# Substitutions in a nanobody against sigma-70

A methionine lies among the charged and aromatic side chains of a helical surface on RNA polymerase subunit sigma-70, from unclassified Candidatus Latescibacteria. That surface is the target of a 114-residue nanobody. Every structure and binding change described here is a computational prediction, unconfirmed by measurement.

Target: MTISKDDRETFERMVDKYEKPIFNVVFRMVNDYEDAMDITQTTFVKAYENLHRYDPTHKFFSWLYKIAVNESLNHINKRKRSARLNRDFALGQKTPDEYFTQSETAEQIQDGLMALKFDYRVVVILRHFLSFSYREISEILGIPEKTTKSRLYTGRQQLRDVLVRQGYAR

Starting nanobody: QVQLVETGGGLVQPGGSLRLSCTASGFILALLSRTWYRQAPGKQRELVAVIGRSQKILNYTDSVRGRFTISRDNTKNMVYLQMNSLKPEDTAVYYCNVRRTNSWGQGTQVTVSS

Predicted starting complex, target first:
Amino acid sequence: MTISKDDRETFERMVDKYEKPIFNVVFRMVNDYEDAMDITQTTFVKAYENLHRYDPTHKFFSWLYKIAVNESLNHINKRKRSARLNRDFALGQKTPDEYFTQSETAEQIQDGLMALKFDYRVVVILRHFLSFSYREISEILGIPEKTTKSRLYTGRQQLRDVLVRQGYAR
Amino acid sequence: QVQLVETGGGLVQPGGSLRLSCTASGFILALLSRTWYRQAPGKQRELVAVIGRSQKILNYTDSVRGRFTISRDNTKNMVYLQMNSLKPEDTAVYYCNVRRTNSWGQGTQVTVSS
């Protein structure tokens, strides 16, 4: 599919702007650095391939994050059905330059997030790690704002309960 | 179509250094993550290091952490792997790829022997 020179430059700027935030949200959802790199790459390739279908009456970030959330869910669903074969590609889960999990507390919160069902996990991540408003989250997920608010309330409660049960919080 | 060319391999003594280079062409693929893999004789290809476009999203396999440094120059569409303190177990053909492609170049041979 051919895109104009101006569109290519615009898309390049969008990759520069959103690669790290997209990676961060994907990593929080799937808790695997290697998979998060792969899903982030797929997100931008799909965005590029479907750029002509983008409806400019909607915010671009909402469209992009929706792709990222959908790809993360697809990955999680495939993993449940498949044997794990990526043990041989075990890039270290932690490096000296790992800026996403820099403390024991951050690791504990991440473990707690993975205990949540995806519908709750995603709203908690978008709200508290990406600081999106209820309206922005609703736009990304295609759900009513009342549903976003309800899922955030329940998700926060479930996360707190998990962290308390694991001995990390009260 | 992706064109990925690996260069910089060679024969080096233990403790030595090499710098591998990866050149990519093609608009969308030049924007994406670049991954170094290696394959020793009789072994499966393994991931070594990965770097995203922003250069702030990177990782290493544990066996090379602290010895290898991945970097990229987006103005030249180049990705580098600086390999220091090389060990015989680093001997392999090194490949540069983007994770979406199943096409592999010839790679560049790194041999570490006394």

Numbering is sequential along each chain and follows no antibody scheme. Initially, CDR1 rests on target Phe11 and Tyr48, CDR2 covers the methionine, Met37, and CDR3 reaches Asp38 and Gln41. Each round modifies the current lead and is compared with it.

## Round 1: p.Ile57Asn + p.Arg100Leu

This pair underperforms in silico. Binder Ile57 lies against target Glu19, Lys20, Phe23 and Met37, and binder Arg100 against Gln41. The variant has no reliable pose, so new contacts cannot be read, and neither substitution can be singled out.

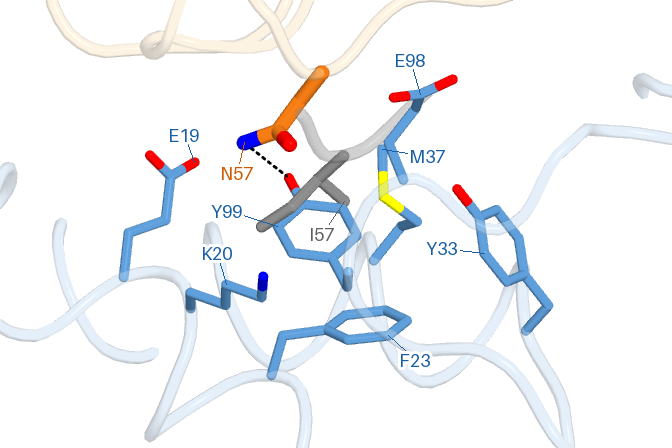
p.Ile57Asn near target Phe23 and Met37, with the old side chain gray, the new one orange and target residues blue. Dashes in these pictures mark polar contacts in a single prediction; the description keeps to bonds found in a majority of the models.

## Round 2: p.Ile57Asp

Aspartate also underperforms in silico. Its placement is uncertain, but a charge probably makes a poor replacement for hydrocarbon beside target Phe23 and Met37.

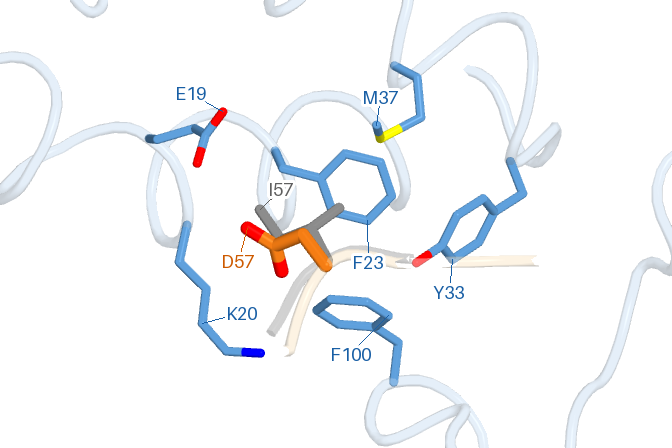
p.Ile57Asp overlaid on the earlier pose, near target Glu19, Phe23 and Met37.

## Round 3: p.Leu31Glu

The variant underperforms heavily in silico. Binder Leu31 covers target Phe11 and Glu12, while the glutamate version yields no dependable pose. Losing nonpolar packing and bringing like charges together could both contribute.

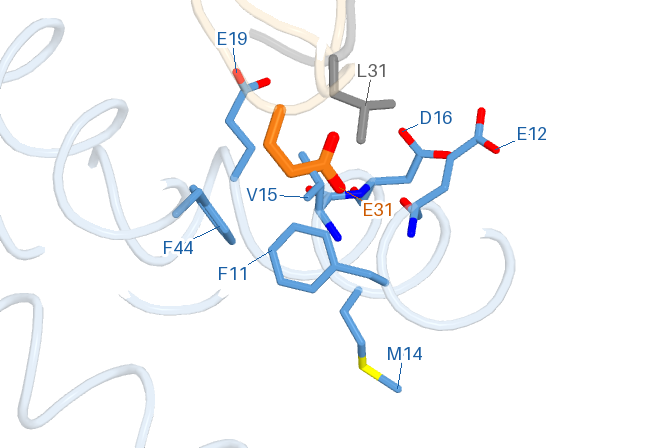
p.Leu31Glu overlaid on the earlier pose, near target Phe11 and Glu12.

## Round 4: p.Ser54Ala + p.Asn59Arg

Together these underperform in silico. Binder Ser54 hydrogen-bonds to target Glu19 through both backbone and side chain, and binder Asn59 rests on Tyr33. Alanine lacks the hydroxyl and arginine needs more room, but without a trustworthy pose the cause stays open.

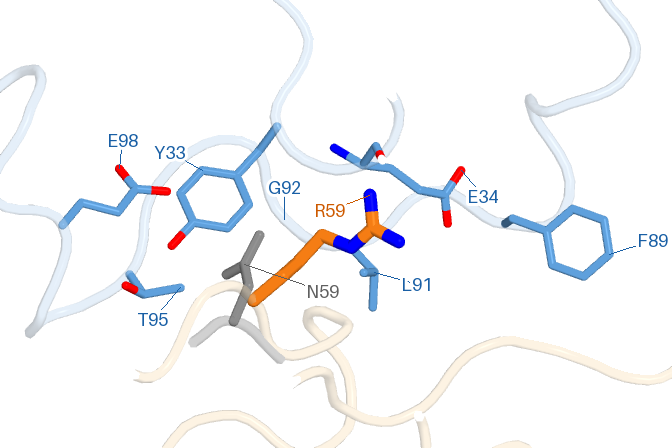
p.Asn59Arg overlaid on the earlier pose, near target Tyr33, Glu34 and Leu91.

## Round 5: p.Ile28Tyr + p.Lys56Glu

This combination outperforms the starting design in silico and becomes the current lead. Binder Tyr28 contacts target Val45 and Tyr48, where isoleucine met Phe11 and Tyr48. Binder Lys56 only grazes target Lys20 and Tyr99, whereas Glu56 settles against both and forms a salt bridge with Lys20. Replacing like charges with opposite ones plausibly helps, although this round cannot separate the substitutions.

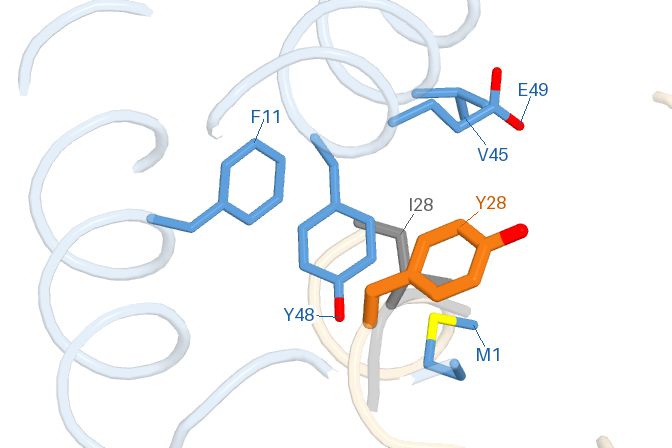
p.Ile28Tyr near target Phe11, Val45 and Tyr48.

## Round 6: p.Gly52Met

Methionine outperforms glycine in silico and is carried forward. Binder Gly52 scarcely reaches target Glu19 and Met37, while Met52 presses against both and adds Thr40. A flexible nonpolar chain appears to fill unused space, outweighing the lost contacts of binder Leu31 with Phe11 and binder Ile57 with Glu19.

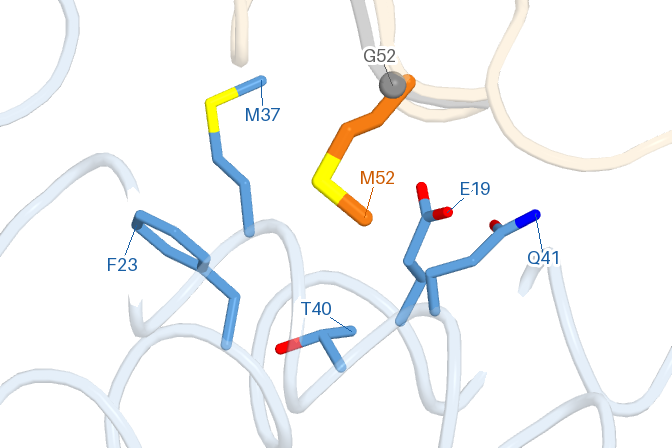
p.Gly52Met near target Glu19, Met37 and Thr40.

## Round 7: p.Ser33Asp

The variant ties with the current lead in silico and is not kept. Binder Asp33 retains a side-chain hydrogen bond to target Gln41 but loses serine's backbone bond. New salt bridges elsewhere, from binder Arg65 to Asp97 and binder Arg100 to Asp38, bring no net benefit.

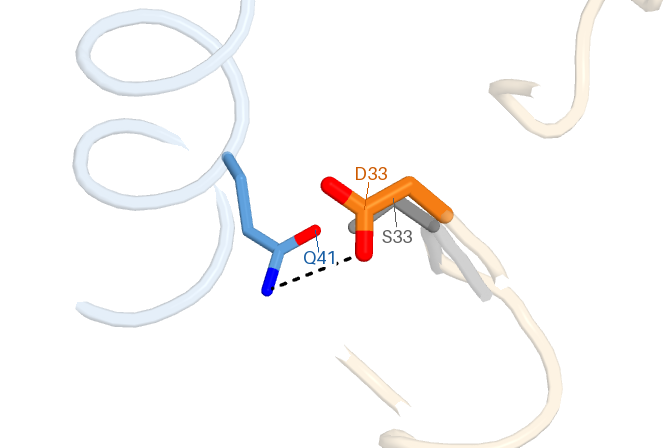
p.Ser33Asp beside target Gln41.

## Round 8: p.Tyr28Ile

Restoring isoleucine makes little difference in silico, so tyrosine stays. In the current lead, binder Tyr28 touches target Phe11 and Tyr48, and isoleucine keeps both while adding Arg8. This suggests that Glu56 supplied the gain in round 5, though Met52 has since changed the background.

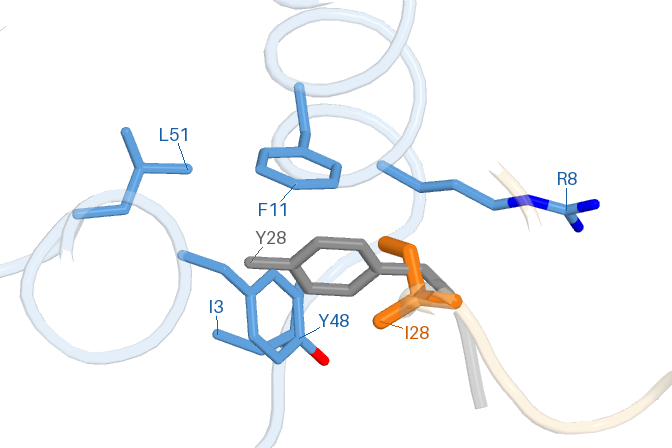
p.Tyr28Ile near target Arg8, Phe11 and Tyr48.

## Round 9: p.Tyr28Leu + p.Leu31Ile

The pair performs on a par with the current lead in silico and is set aside. Binder Leu28 keeps target Tyr48 but loses Phe11, while binder Ile31 adds Phe11 and Val15 to leucine's Glu12 contact. The pose moves, and this patch seems to accept more than one hydrophobic arrangement.

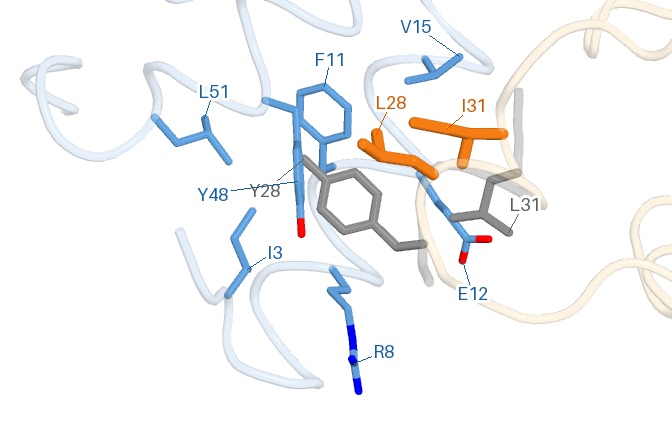
p.Tyr28Leu + p.Leu31Ile near target Phe11, Val15 and Tyr48.

## Round 10: p.Leu58Met + p.Asn59Ile

These underperform by a wide margin in silico. Binder residue 58 loses its backbone hydrogen bond to target Tyr33. Binder Ile59 keeps Tyr33 and gains Met37, but cannot make asparagine's hydrogen bond to Glu34. The extra packing apparently fails to replace these polar links.

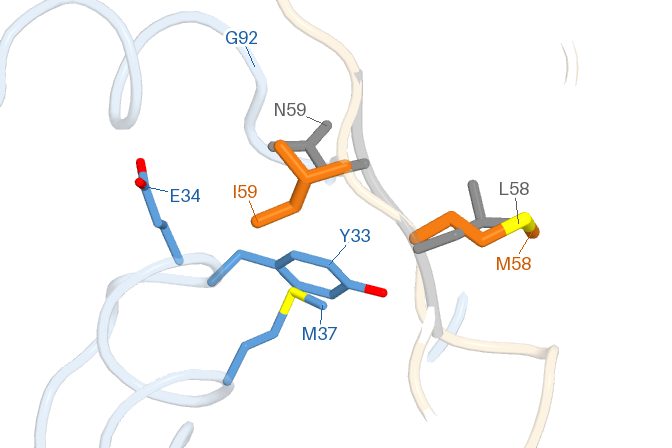
p.Leu58Met + p.Asn59Ile near target Tyr33, Glu34 and Met37, with the old binder overlaid on the new pose.

## Round 11: p.Ile57Thr

Threonine underperforms sharply in silico. Binder Ile57 touches target Lys20, Phe23, Met37 and Tyr99, whereas Thr57 holds no consistent contact. Binder Met52 also loses Met37 and Thr40. Threonine keeps the branched shape but is probably too small and polar here.

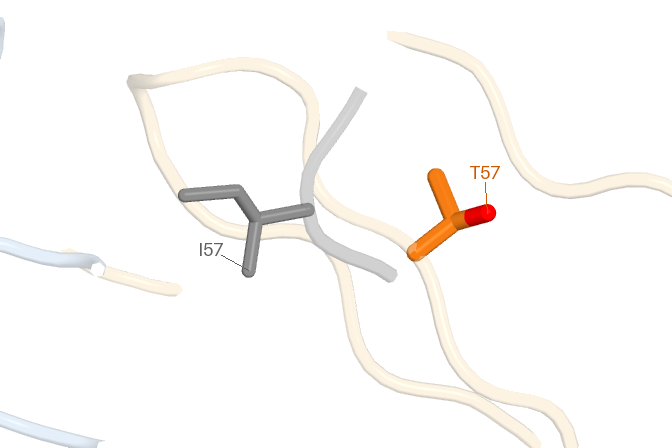
p.Ile57Thr with the old binder overlaid on the new pose and no target residue near enough to draw.

## Round 12: p.Ser33Ala + p.Arg53Tyr + p.Leu58Thr

The trio outperforms the current lead in silico and replaces it. Binder Ala33 keeps only the backbone hydrogen bond to target Gln41. Binder Tyr53 gives up arginine's salt bridges with Glu12 and Asp16, lying against Val15 and Asp16 and retaining the backbone bond to Glu19. Binder Thr58 keeps the backbone bond to Tyr33 and adds one to Lys94. Exposed salt bridges often contribute little, which may explain why their loss is tolerated, but no substitution can claim the gain alone.

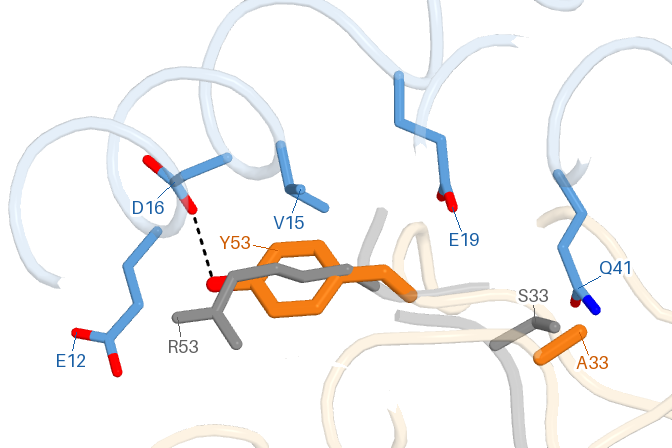
p.Ser33Ala + p.Arg53Tyr near target Val15, Asp16, Glu19 and Gln41.

## Round 13: p.Leu31Ile + p.Tyr53Thr

This variant underperforms markedly in silico. Binder Ile31 adds target Val15, and binder Thr53 gains a hydrogen bond to Glu19 but loses Asp16. Binder Phe27 also leaves Phe11 and Tyr48. Since Ile31 was tolerated in round 9, suspicion falls on removing the ring at 53, although the backgrounds differ.

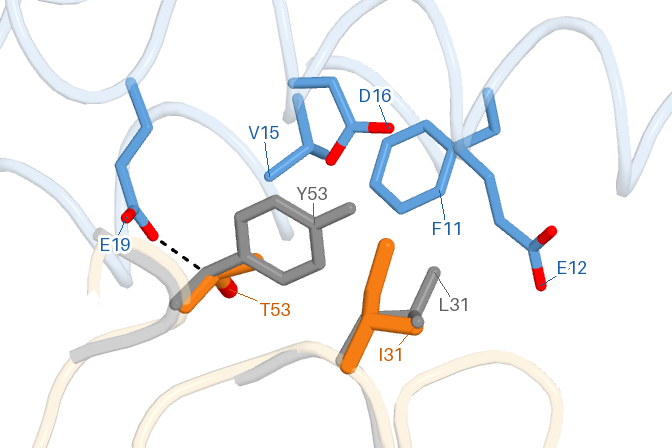
p.Leu31Ile + p.Tyr53Thr near target Phe11, Val15, Asp16 and Glu19.

## Round 14: p.Tyr28Phe + p.Leu32Ile + p.Tyr53His

In silico, the set underperforms the current lead. Binder Phe28 loses target Phe11, binder Ile32 loses Val45, and binder His53 trades packing on Asp16 for a hydrogen bond. The side-chain bond from binder Ser54 to Glu19 also disappears. Small losses across these conservative substitutions may add up.

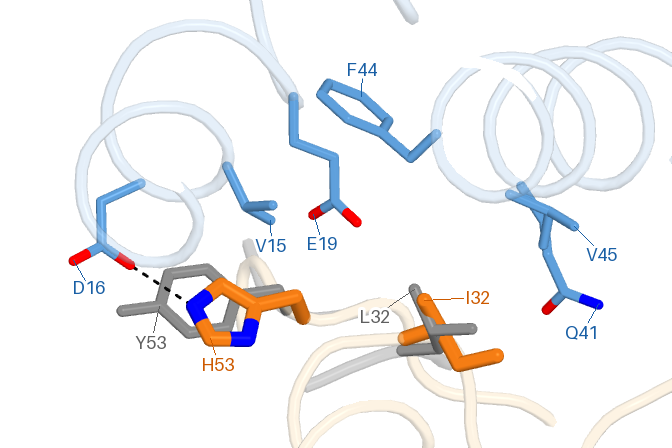
p.Leu32Ile + p.Tyr53His near target Val15, Asp16, Gln41 and Val45.

## Round 15: p.Phe27Tyr + p.Tyr28His

The result underperforms in silico. Binder Phe27 sits against target Arg8, Phe11 and Tyr48, but Tyr27 makes no lasting contact. Binder His28 hydrogen-bonds to Tyr48 while losing Phe11 and Val45. More polar rings seem ill suited to this largely hydrophobic patch.

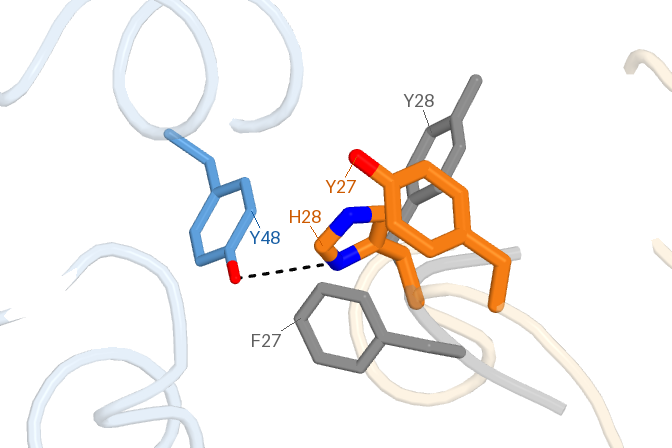
p.Phe27Tyr + p.Tyr28His near target Tyr48, with the old binder overlaid on the new pose.

## Round 16: p.Ile57Trp

Tryptophan underperforms severely in silico. It keeps isoleucine's contacts with target Phe23, Met37 and Tyr99 and adds Tyr33 and Glu34. However, the pose shifts, binder Thr58 loses its backbone bond to Tyr33, and binder Leu47 and Val50 leave Ala90 and Leu91. The ring is probably too bulky to fit without displacing its neighbours.

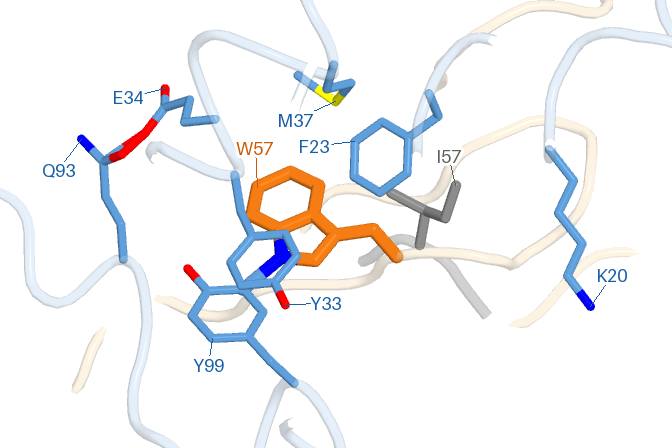
p.Ile57Trp near target Phe23, Tyr33, Glu34, Met37 and Tyr99.

## The final design

The round 12 design is the best overall and far outperforms the start in silico, with a confidently modelled interface. It carries p.Ile28Tyr + p.Ser33Ala + p.Gly52Met + p.Arg53Tyr + p.Lys56Glu + p.Leu58Thr.

Final nanobody: QVQLVETGGGLVQPGGSLRLSCTASGFYLALLARTWYRQAPGKQRELVAVIMYSQEITNYTDSVRGRFTISRDNTKNMVYLQMNSLKPEDTAVYYCNVRRTNSWGQGTQVTVSS

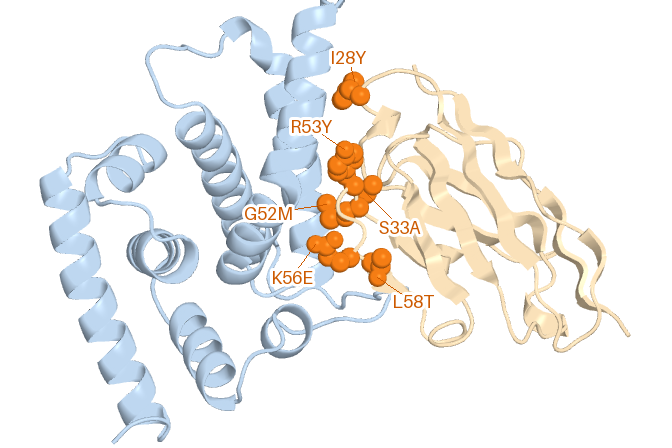
The final complex, with the target pale blue, the binder pale orange and side chains that differ from the start as orange spheres.

## What this target wants from a binder

The predictions favor well-fitted nonpolar side chains around target Phe23 and Met37: methionine at binder position 52 and isoleucine at 57. Over target Phe11, Val45 and Tyr48, they favor hydrophobic binder residues at 27, 28, 31 and 32, with some freedom at 28. Binder Tyr53 suits the surface at target Val15 and Asp16, though its contribution is never isolated.

Around this packing, the favored design pairs binder Glu56 with target Lys20, and binder Arg99 and Arg100 with target Asp38. It keeps hydrogen bonds from binder Ser54 to Glu19, Asn59 to Glu34, and the backbones of 33 and 58 to Gln41 and Tyr33, respectively.

The predictions argue against polar or oversized residues at binder position 57, an acid at 31, more polar rings at 27 and 28 together, and extra contacts gained at the expense of existing packing or backbone hydrogen bonds.